# Antibody mutations at the interface with an Actinomycetes carrier domain

The target is a carrier domain-containing protein from Actinomycetes.

Target sequence: MNESIVQTLSRLWEEALGEPVTDIDADFFDLGGDSLMALTIATRAIDAGLPMPRSGVLRRSTVRQLAEAVEKPELFEEV

Starting antibody Fv, with its heavy chain (HC) and light chain (LC) each numbered sequentially: VH: EVQLVQSGAEVKKPGESLKISCKGSGYTFTKYYIGWVRQMPGKGLEWMGDIDPQFSVTTYSEKFKVQVTISADKSISTAYLQWSSLKASDTAMYYCARSPAGGSGDLFQALDYWGQGTLVTVSS VL: DIVMTQTPLSLSVTPGQPASISCRSSQSLDDPFIETNLHWYLQKPGQSPQLLIYKVSNRASGVPDRFSGSGSGTDFTLKISRVEAEDVGVYYCSQFFIDTGTFGQGTKVEIK

Predicted starting complex, target first:
């Protein structure tokens, strides 16, 4: 798994939630995120050059899962 | 020139299947979502759902998510709307329209170009 | 789903006079990070809908400057400063908040 992608997504998670991401397997919504934050993260990730659909965080809601789907885009289809 | 060209009008009976198409040209197909909009006779517009053809990711309005299937074949720049079993209440005009798939600086779900519509008539 | 309510549903206008259409959402469309996804469309008789205004106040390509949009929160307005014969049709507002969208019921504009 690409550590650069994980690092970028973790930063975006932290900026949205206001606290460090210590577990890349923790679900964004369990951490107090909402759908609007999820959309914001996805649009910022796309702007940073990470290819994903607008619903990327909604469909893959952990840092690990989303990082994997960025590298293997067919994973977005199955949510 | 951006165009969305839809398949021709259909006359069907209840219980029959149907797949209508929307072909995009004059732009990079995978940079735009394709949305489907229903207009029942004499009625307003209803958003049914859309697809991101780059990732094959679909989103449905709750009203429509078990009634239709949205798909795309990006190799031929074509999106589809499909019923497995038509009902008389499916009689309507169906439009496809595109919206940009980009990031924060792009239009979210603004449907900037529309197809000509496909009239579907379902009657005994 | 967010309900979009348009008023009036029908409008008869003398040519050259202004027209105004209201669109109200069932919840605020404001967001601190994302521009408001409130759009306006015109469906002329016998035609497909066409985009007029996107993100509340931006005119789409080729749309005359007599069309303007405004609003925030739950209340949005489309104005036509001088209605012309070619402006006849049904006007729809729409919202796309998060990943789903809805349309208003439409406002039919006719020439008196």
């Amino acid at each position: 798994m690409n550590e650069s992608i994980v690092q970028t997504l973790s930063r975006l998670w932290e900026e949205a939630l206001g606290e460090p991401v210590t577990d890349i397997d923790a679900d964004f919504f369990d951490l107090g995120g909402d759908s609007l934050m999820a959309l914001t993260i996805a649009t910022r990730a796309i702007d940073a050059g990470l290819p994903m659909p607008r619903s990327g965080v909604l469909r893959r809601s952990t840092v690990r899962q989303l990082a994997e789907a960025v590298e293997k885009p067919e994973l977005f289809e199955e949510v | 020139e951006v165009q969305l060209v839809q398949s021709g009008a259909e006359v069907k009976k209840p219980g029959e299947s149907l797949k209508i198409s929307c072909k995009g040209s004059g732009y990079t197909f995978t940079k735009y979502y394709i949305g489907w909009v229903r207009q029942m006779p004499g009625k307003g517009l209803e958003w049914m759902g859309d697809i991101d053809p780059q990732f094959s990711v679909t989103t449905y309005s709750e009203k429509f998510k078990v009634q239709v299937t949205i798909s795309a074949d990006k190799s031929i720049s074509t999106a589809y709307l499909q019923w497995s079993s038509l009902k008389a209440s499916d009689t309507a005009m169906y439009y496809c329209a595109r919206s940009p798939a980009g990031g924060s600086g792009d239009l979210f779900q603004a449907l900037d170009y529309w197809g000509q519509g496909t009239l579907v008539t379902v009657s005994s | 789903d967010i309900v979009m309510t348009q008023t009036p549903l029908s409008l008869s206008v003398t040519p050259g006079q202004p027209a105004s259409i209201s669109c109200r959402s069932s919840q605020s469309l404001d967001d601190p990070f994302i521009e408001t996804n409130l759009h306006w469309y015109l469906q002329k008789p016998g035609q497909s809908p066409q985009l007029l205004i996107y993100k509340v106040s931006n005119r789409a390509s080729g749309v005359p400057d007599r069309f303007s949009g405004s609003g925030s929160g739950t209340d949005f307005t489309l104005k036509i400063s001088r209605v012309e014969a070619e402006d006849v049709g049904v006007y729809y507002c729409s919202q796309f908040f998060i990943d789903t969208g809805t349309f208003g019921q439409g406002t039919k504009v006719e020439i008196k």

The structures and binding effects here are model predictions, and experiments might show something different.

## CDR-L3 and CDR-H2

The first step makes LC T100D, at a CDR-L3 position that has no stable contact with the target. The variant comes out level with the starting design in the prediction. The aspartate finds no partner either, which probably explains why the added charge matters little. The starting design remains the template, the best design so far, on which the next mutations are made.

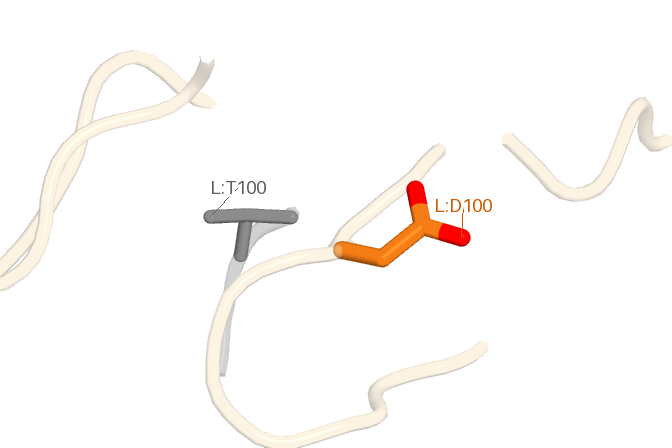
LC T100D is shown with the old side chain in gray and the new one in orange; target residues, blue in close-ups, are too distant to appear here. Throughout, dashed lines are the polar contacts of just the one model drawn; the discussion ignores those that don't recur across predictions.

The next step pairs HC F55N with HC V57L in CDR-H2. HC F55 lies against target P51, M52, P53 and P73, and HC V57 against target P53, R59 and F76. The pair comes out far behind in the prediction, and the antibody can no longer be placed reliably on the target. Taking an aromatic ring off a nonpolar patch is a plausible cause, though the leucine may contribute.

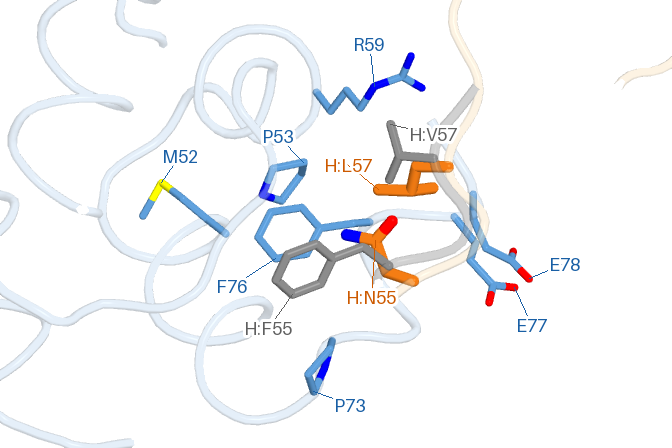
HC F55N and HC V57L are overlaid on the earlier design's pose, near target M52, P53, R59, P73 and F76.

In CDR-L3, LC F96L and LC F97I replace neighbouring rings with aliphatic side chains. LC F96 has no lasting target contact, while LC F97 rests on target L36. This variant comes out ahead in the prediction and becomes the template. LC I97 meets target S35 as well as L36, and LC L96 grazes target L39. Elsewhere, target R54 gains a salt bridge with HC D50 and a hydrogen bond with HC S99, while losing contact with HC F108. The smaller side chains may let the antibody settle differently, but neither can be credited alone.

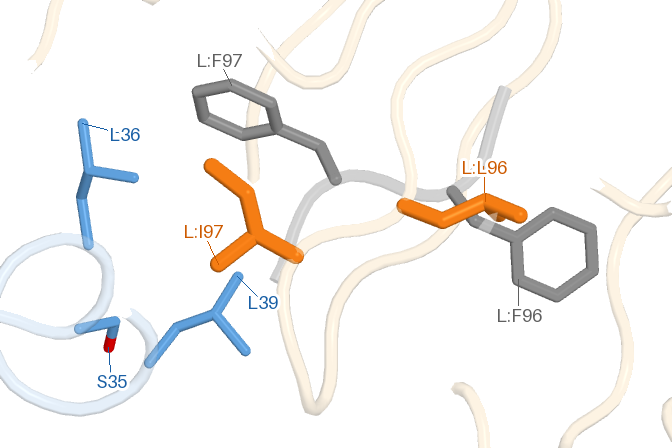
LC F96L and LC F97I appear beside target S35, L36 and L39.

## CDR-H3 and CDR-L1

HC D106N is combined with LC I34L. HC D106 makes no steady contact with the target, and LC I34 sits against target T40. The prediction is about even, and the template stays. HC N106 remains unengaged, while LC L34 reaches target T40 and T43, suggesting that either aliphatic side chain suits this helix surface.

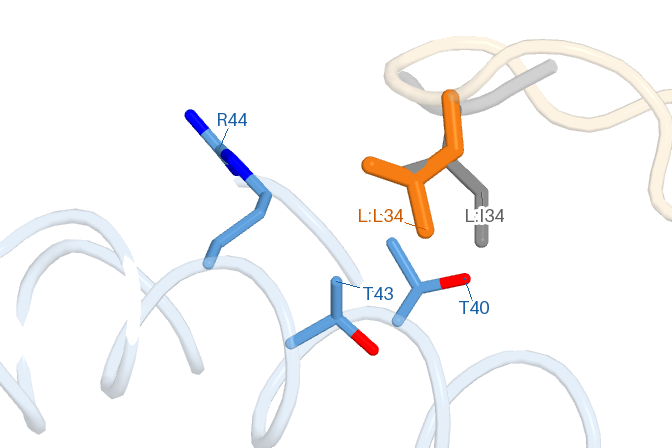
LC I34L is shown with target T40, T43 and R44.

Within CDR-H3, HC G103V accompanies HC F108Y. The glycine lightly brushes target T43, I46 and D47, and the phenylalanine packs against target L39. In the prediction, the variant falls far behind. HC V103 only skims target I46 and D47, and HC Y108 has just a marginal contact with target R54. The hydroxyl may be unwelcome beside a leucine, or the valine may restrict a loop shape that glycine allows.

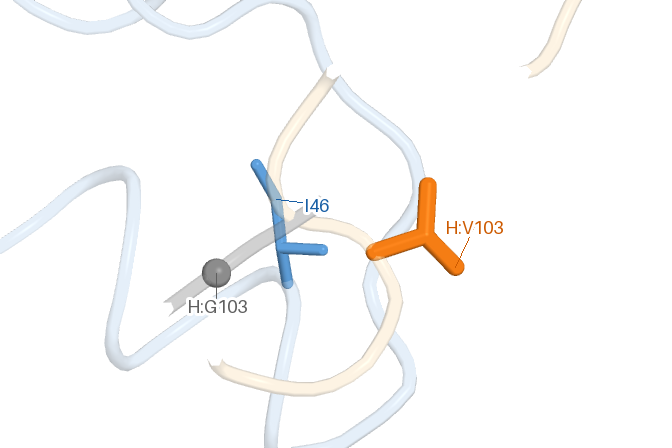
HC G103V is shown near target I46, with the old binder overlaid on the new pose.

The following step makes HC S99D and LC L29V. HC S99 hydrogen-bonds to target R54, and LC L29 is just within reach of target L36. The result comes out behind the template in the prediction. HC D99 forms a salt bridge with target R54, but hydrogen bonds from the HC P100 backbone to target R54 and from HC S104 to target D47 disappear. LC V29 has no stable contact. The new charge pair may not repay the disturbance to its neighbours.

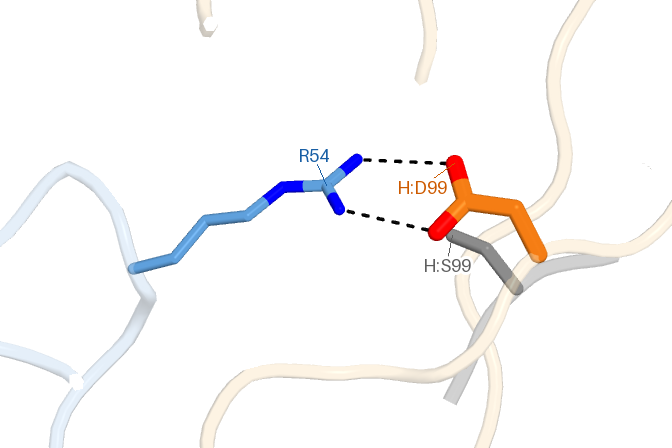
HC S99D is drawn with target R54.

## CDR-H2 and CDR-L3 around the target's P51–S55 loop

HC P53L changes a CDR-H2 proline that has no persistent contact with the target. It comes out far ahead in the prediction and is carried forward in the template. The leucine makes no steady contact either, and HC V57 loses its contact with target P53, so the contacts do not explain the gain. One possibility is that releasing proline's backbone constraint helps the loop adopt a suitable shape.

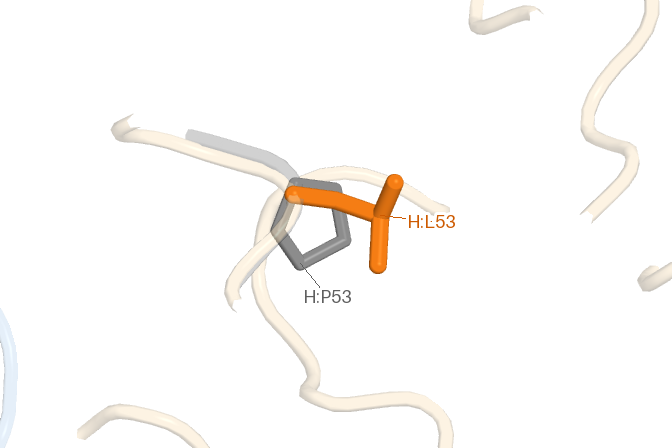
HC P53L is shown with no target residue close enough to draw.

HC F55S and LC I98V are then made together. In the template, HC F55 covers target P51, M52, P53, P73 and F76, while LC I98 contacts target A38, L39 and S55. The prediction puts this pair far behind. HC S55 only grazes target P53 and E77, and LC V98 lies against target S35 instead of its former partners. Both mutations remove nonpolar surface, so lost packing at either site could be responsible.

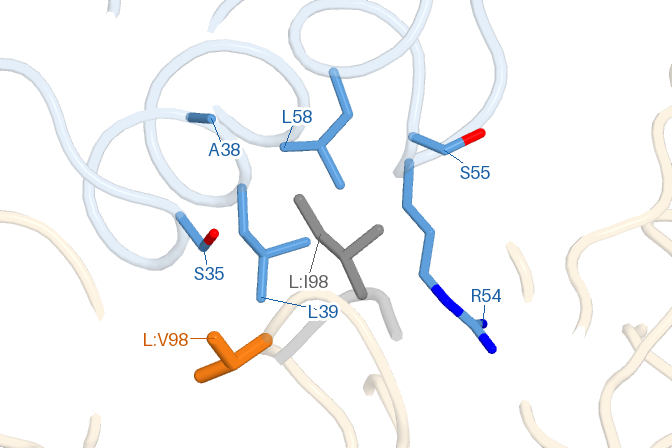
LC I98V appears among target S35, A38, L39, R54, S55 and L58.

Next come HC D50Y and HC T58L. HC D50 holds a salt bridge with target R54, and HC T58 hydrogen-bonds through its backbone to target R59. This variant also ends far behind in the prediction. HC L58 keeps the backbone bond, whereas HC Y50 packs against target R54 without balancing its charge. The lost salt bridge is the likelier cause, although the step does not separate the mutations.

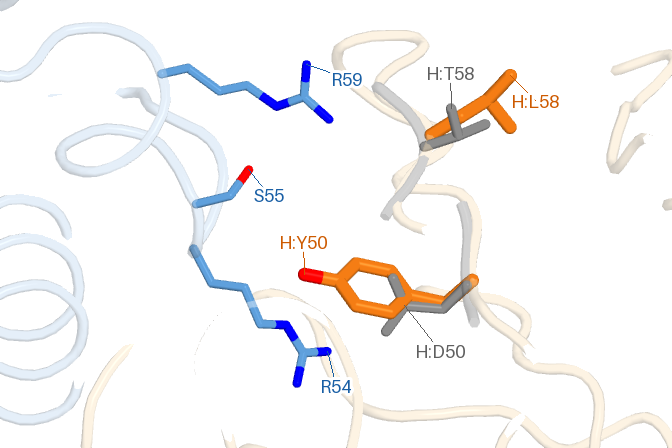
HC D50Y and HC T58L are shown with target R54, S55 and R59.

HC G103Q is paired with LC I97E. HC G103 lies at the fringe of target T43, I46 and D47, and LC I97 rests on target S35 and L36. The pair comes out behind in the prediction. LC E97 gains a hydrogen bond to target S35 and a backbone hydrogen bond to target R54, but gives up the packing on target L36. HC Q103 makes only faint contacts, and the HC S104 backbone loses its bond to target D47. The new polar contacts apparently do not offset these losses.

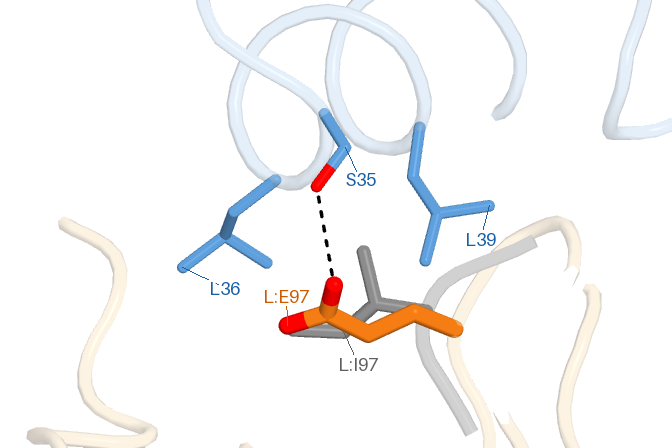
LC I97E is drawn beside target S35, L36 and L39.

## Heavy-chain contacts from target D47 to E77

The next step combines HC F55Y with HC S104H. HC F55 occupies the patch formed by target P51, M52, P53, P73 and F76, and HC S104 bonds to target D47 through both backbone and side chain. In the prediction, the combination lands far behind. HC Y55 loses target P51 but hydrogen-bonds to the backbone of target M52, and HC H104 keeps the bonds to target D47 while packing against it. With so much preserved, the contacts do not account for the size of the drop.

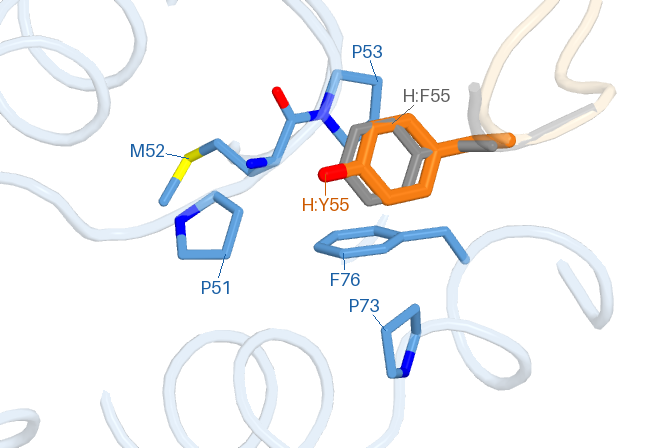
HC F55Y is shown among target P51, M52, P53, P73 and F76.

HC S104I alone replaces the same serine, the hydrogen-bonding partner of target D47. It comes out behind in the prediction. The isoleucine scarcely reaches target D47, and the backbone and side-chain bonds are gone. A branched nonpolar side chain cannot donate a hydrogen bond to a carboxylate, and its bulk may also push the backbone away.

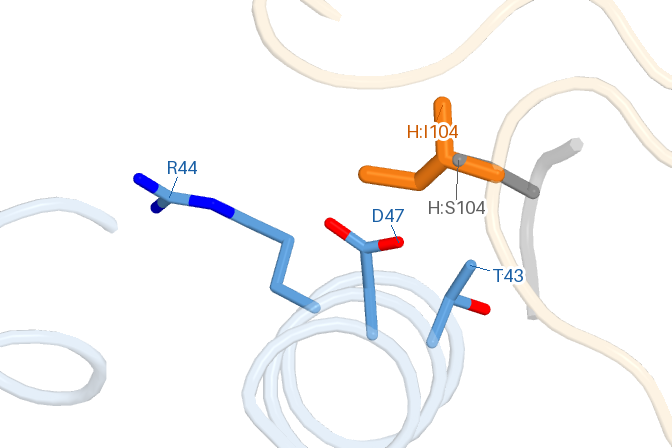
HC S104I appears with target T43, R44 and D47.

HC D52W and HC S99L enlarge residues that, respectively, lie against target P53 and hydrogen-bond to target R54. The prediction places the variant far behind the template. HC W52 packs against target M52 and P53, while HC F55 loses target P51, M52 and P53. HC L99 only brushes target R54. The tryptophan seems to displace the phenylalanine, and the missing serine bond may add to the cost.

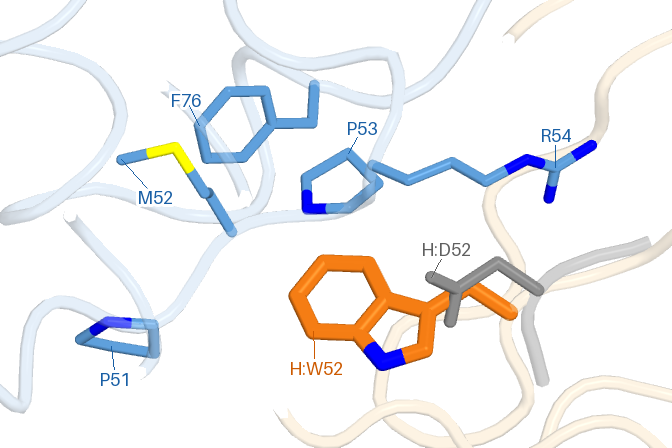
HC D52W is drawn near target P51, M52, P53, R54 and F76.

HC Y33N, in CDR-H1, comes with HC T59R. HC Y33 lies along target R54 and hydrogen-bonds to its backbone, while HC T59 lightly touches target S55 and R59. Together they come out far behind in the prediction. HC N33 hardly reaches target R54, HC R59 has no stable partner, and the salt bridge from HC D50 to target R54 is lost. The tyrosine may help position the target arginine, though the added positive charge could also interfere.

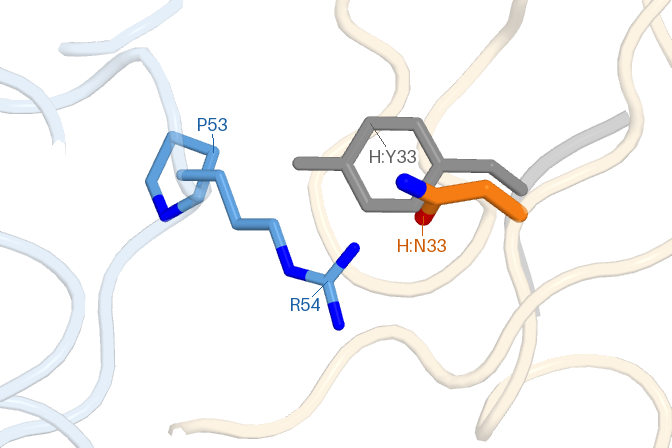
HC Y33N is shown beside target P53 and R54.

HC D52N and HC S56T alter CDR-H2 residues that rest on target P53 and E77, respectively. The variant is neither clearly ahead nor behind in the prediction, and the template is kept. Both new side chains touch their partners more lightly, and HC V57 regains target P53. These positions appear to tolerate conservative changes, and the charge of HC D52 seems dispensable.

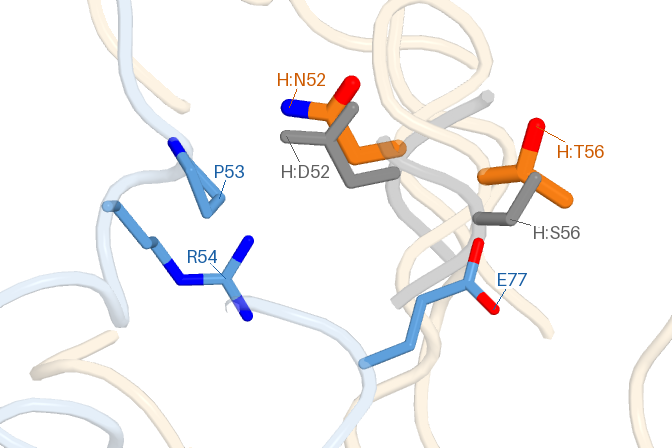
HC D52N and HC S56T appear with target P53, R54 and E77.

HC S56G and HC S99R replace the serine against target E77 and the serine bonded to target R54. This pair falls far behind in the prediction. HC G56 has no lasting contact, HC R99 brings a positive charge close to target R54, and HC Q109 loses its packing on target L39. Repulsion and crowding between the arginines are likely contributors, though the glycine may also loosen CDR-H2.

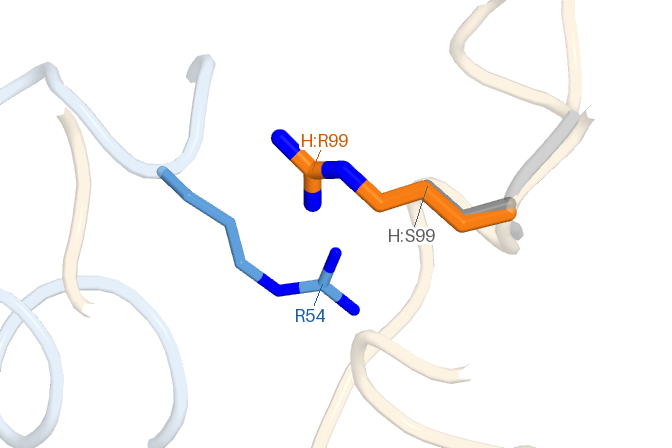
HC S99R is drawn next to target R54.

## CDR-L3 between the target's helix and loop

LC I98L changes the branching of a side chain that contacts target A38, L39 and S55. It comes out about level in the prediction and is not carried forward. LC L98 keeps those partners and extends to target S35, R54 and L58. Either isomer appears to fill the site adequately, and the wider reach brings no clear predicted benefit.

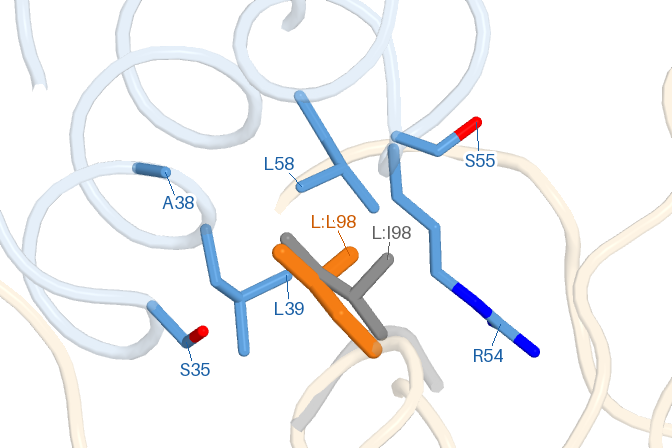
LC I98L is shown among target S35, A38, L39, R54, S55 and L58.

## The whole interface

The best design carries HC P53L, LC F96L and LC F97I. It comes out far ahead of the starting design in the prediction, and its interface is modelled with confidence.

Final sequence: VH: EVQLVQSGAEVKKPGESLKISCKGSGYTFTKYYIGWVRQMPGKGLEWMGDIDLQFSVTTYSEKFKVQVTISADKSISTAYLQWSSLKASDTAMYYCARSPAGGSGDLFQALDYWGQGTLVTVSS VL: DIVMTQTPLSLSVTPGQPASISCRSSQSLDDPFIETNLHWYLQKPGQSPQLLIYKVSNRASGVPDRFSGSGSGTDFTLKISRVEAEDVGVYYCSQLIIDTGTFGQGTKVEIK

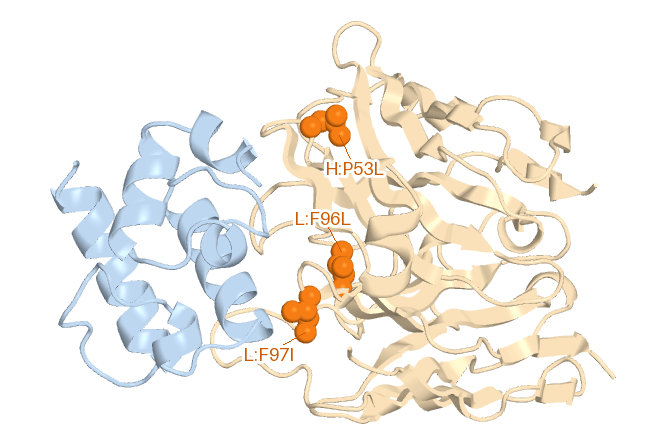
The final complex is shown with the target in pale blue, the antibody in pale orange and the side chains that differ from the start as orange spheres.

The predictions favor a binder that surrounds target R54 with complementary groups: an aromatic hydrogen-bond donor at HC Y33, a negative charge at HC D50, a small neutral hydroxyl at HC S99 and the backbone of HC P100. They also favor phenylalanine at HC 55, on the nonpolar patch of target P51, M52, P53, P73 and F76, and serine at HC 104, bonded to target D47. Most of these preferences are inferred from paired mutations, so their individual weights are uncertain.

Along target S35 to L39, the favored side chains are nonpolar: LC L96 and LC I97 together, isoleucine or leucine at LC 98, and probably HC F108. Leucine is strongly preferred over proline at HC 53, despite making no steady target contact.

The predictions argue against charge or bulk at HC 99, a large ring at HC 52, polar replacements for HC F55 and, more tentatively, any enlargement of HC G103. They favor preserving the bonds around target R54 and D47 and the nearby nonpolar packing over adding new contacts at their expense.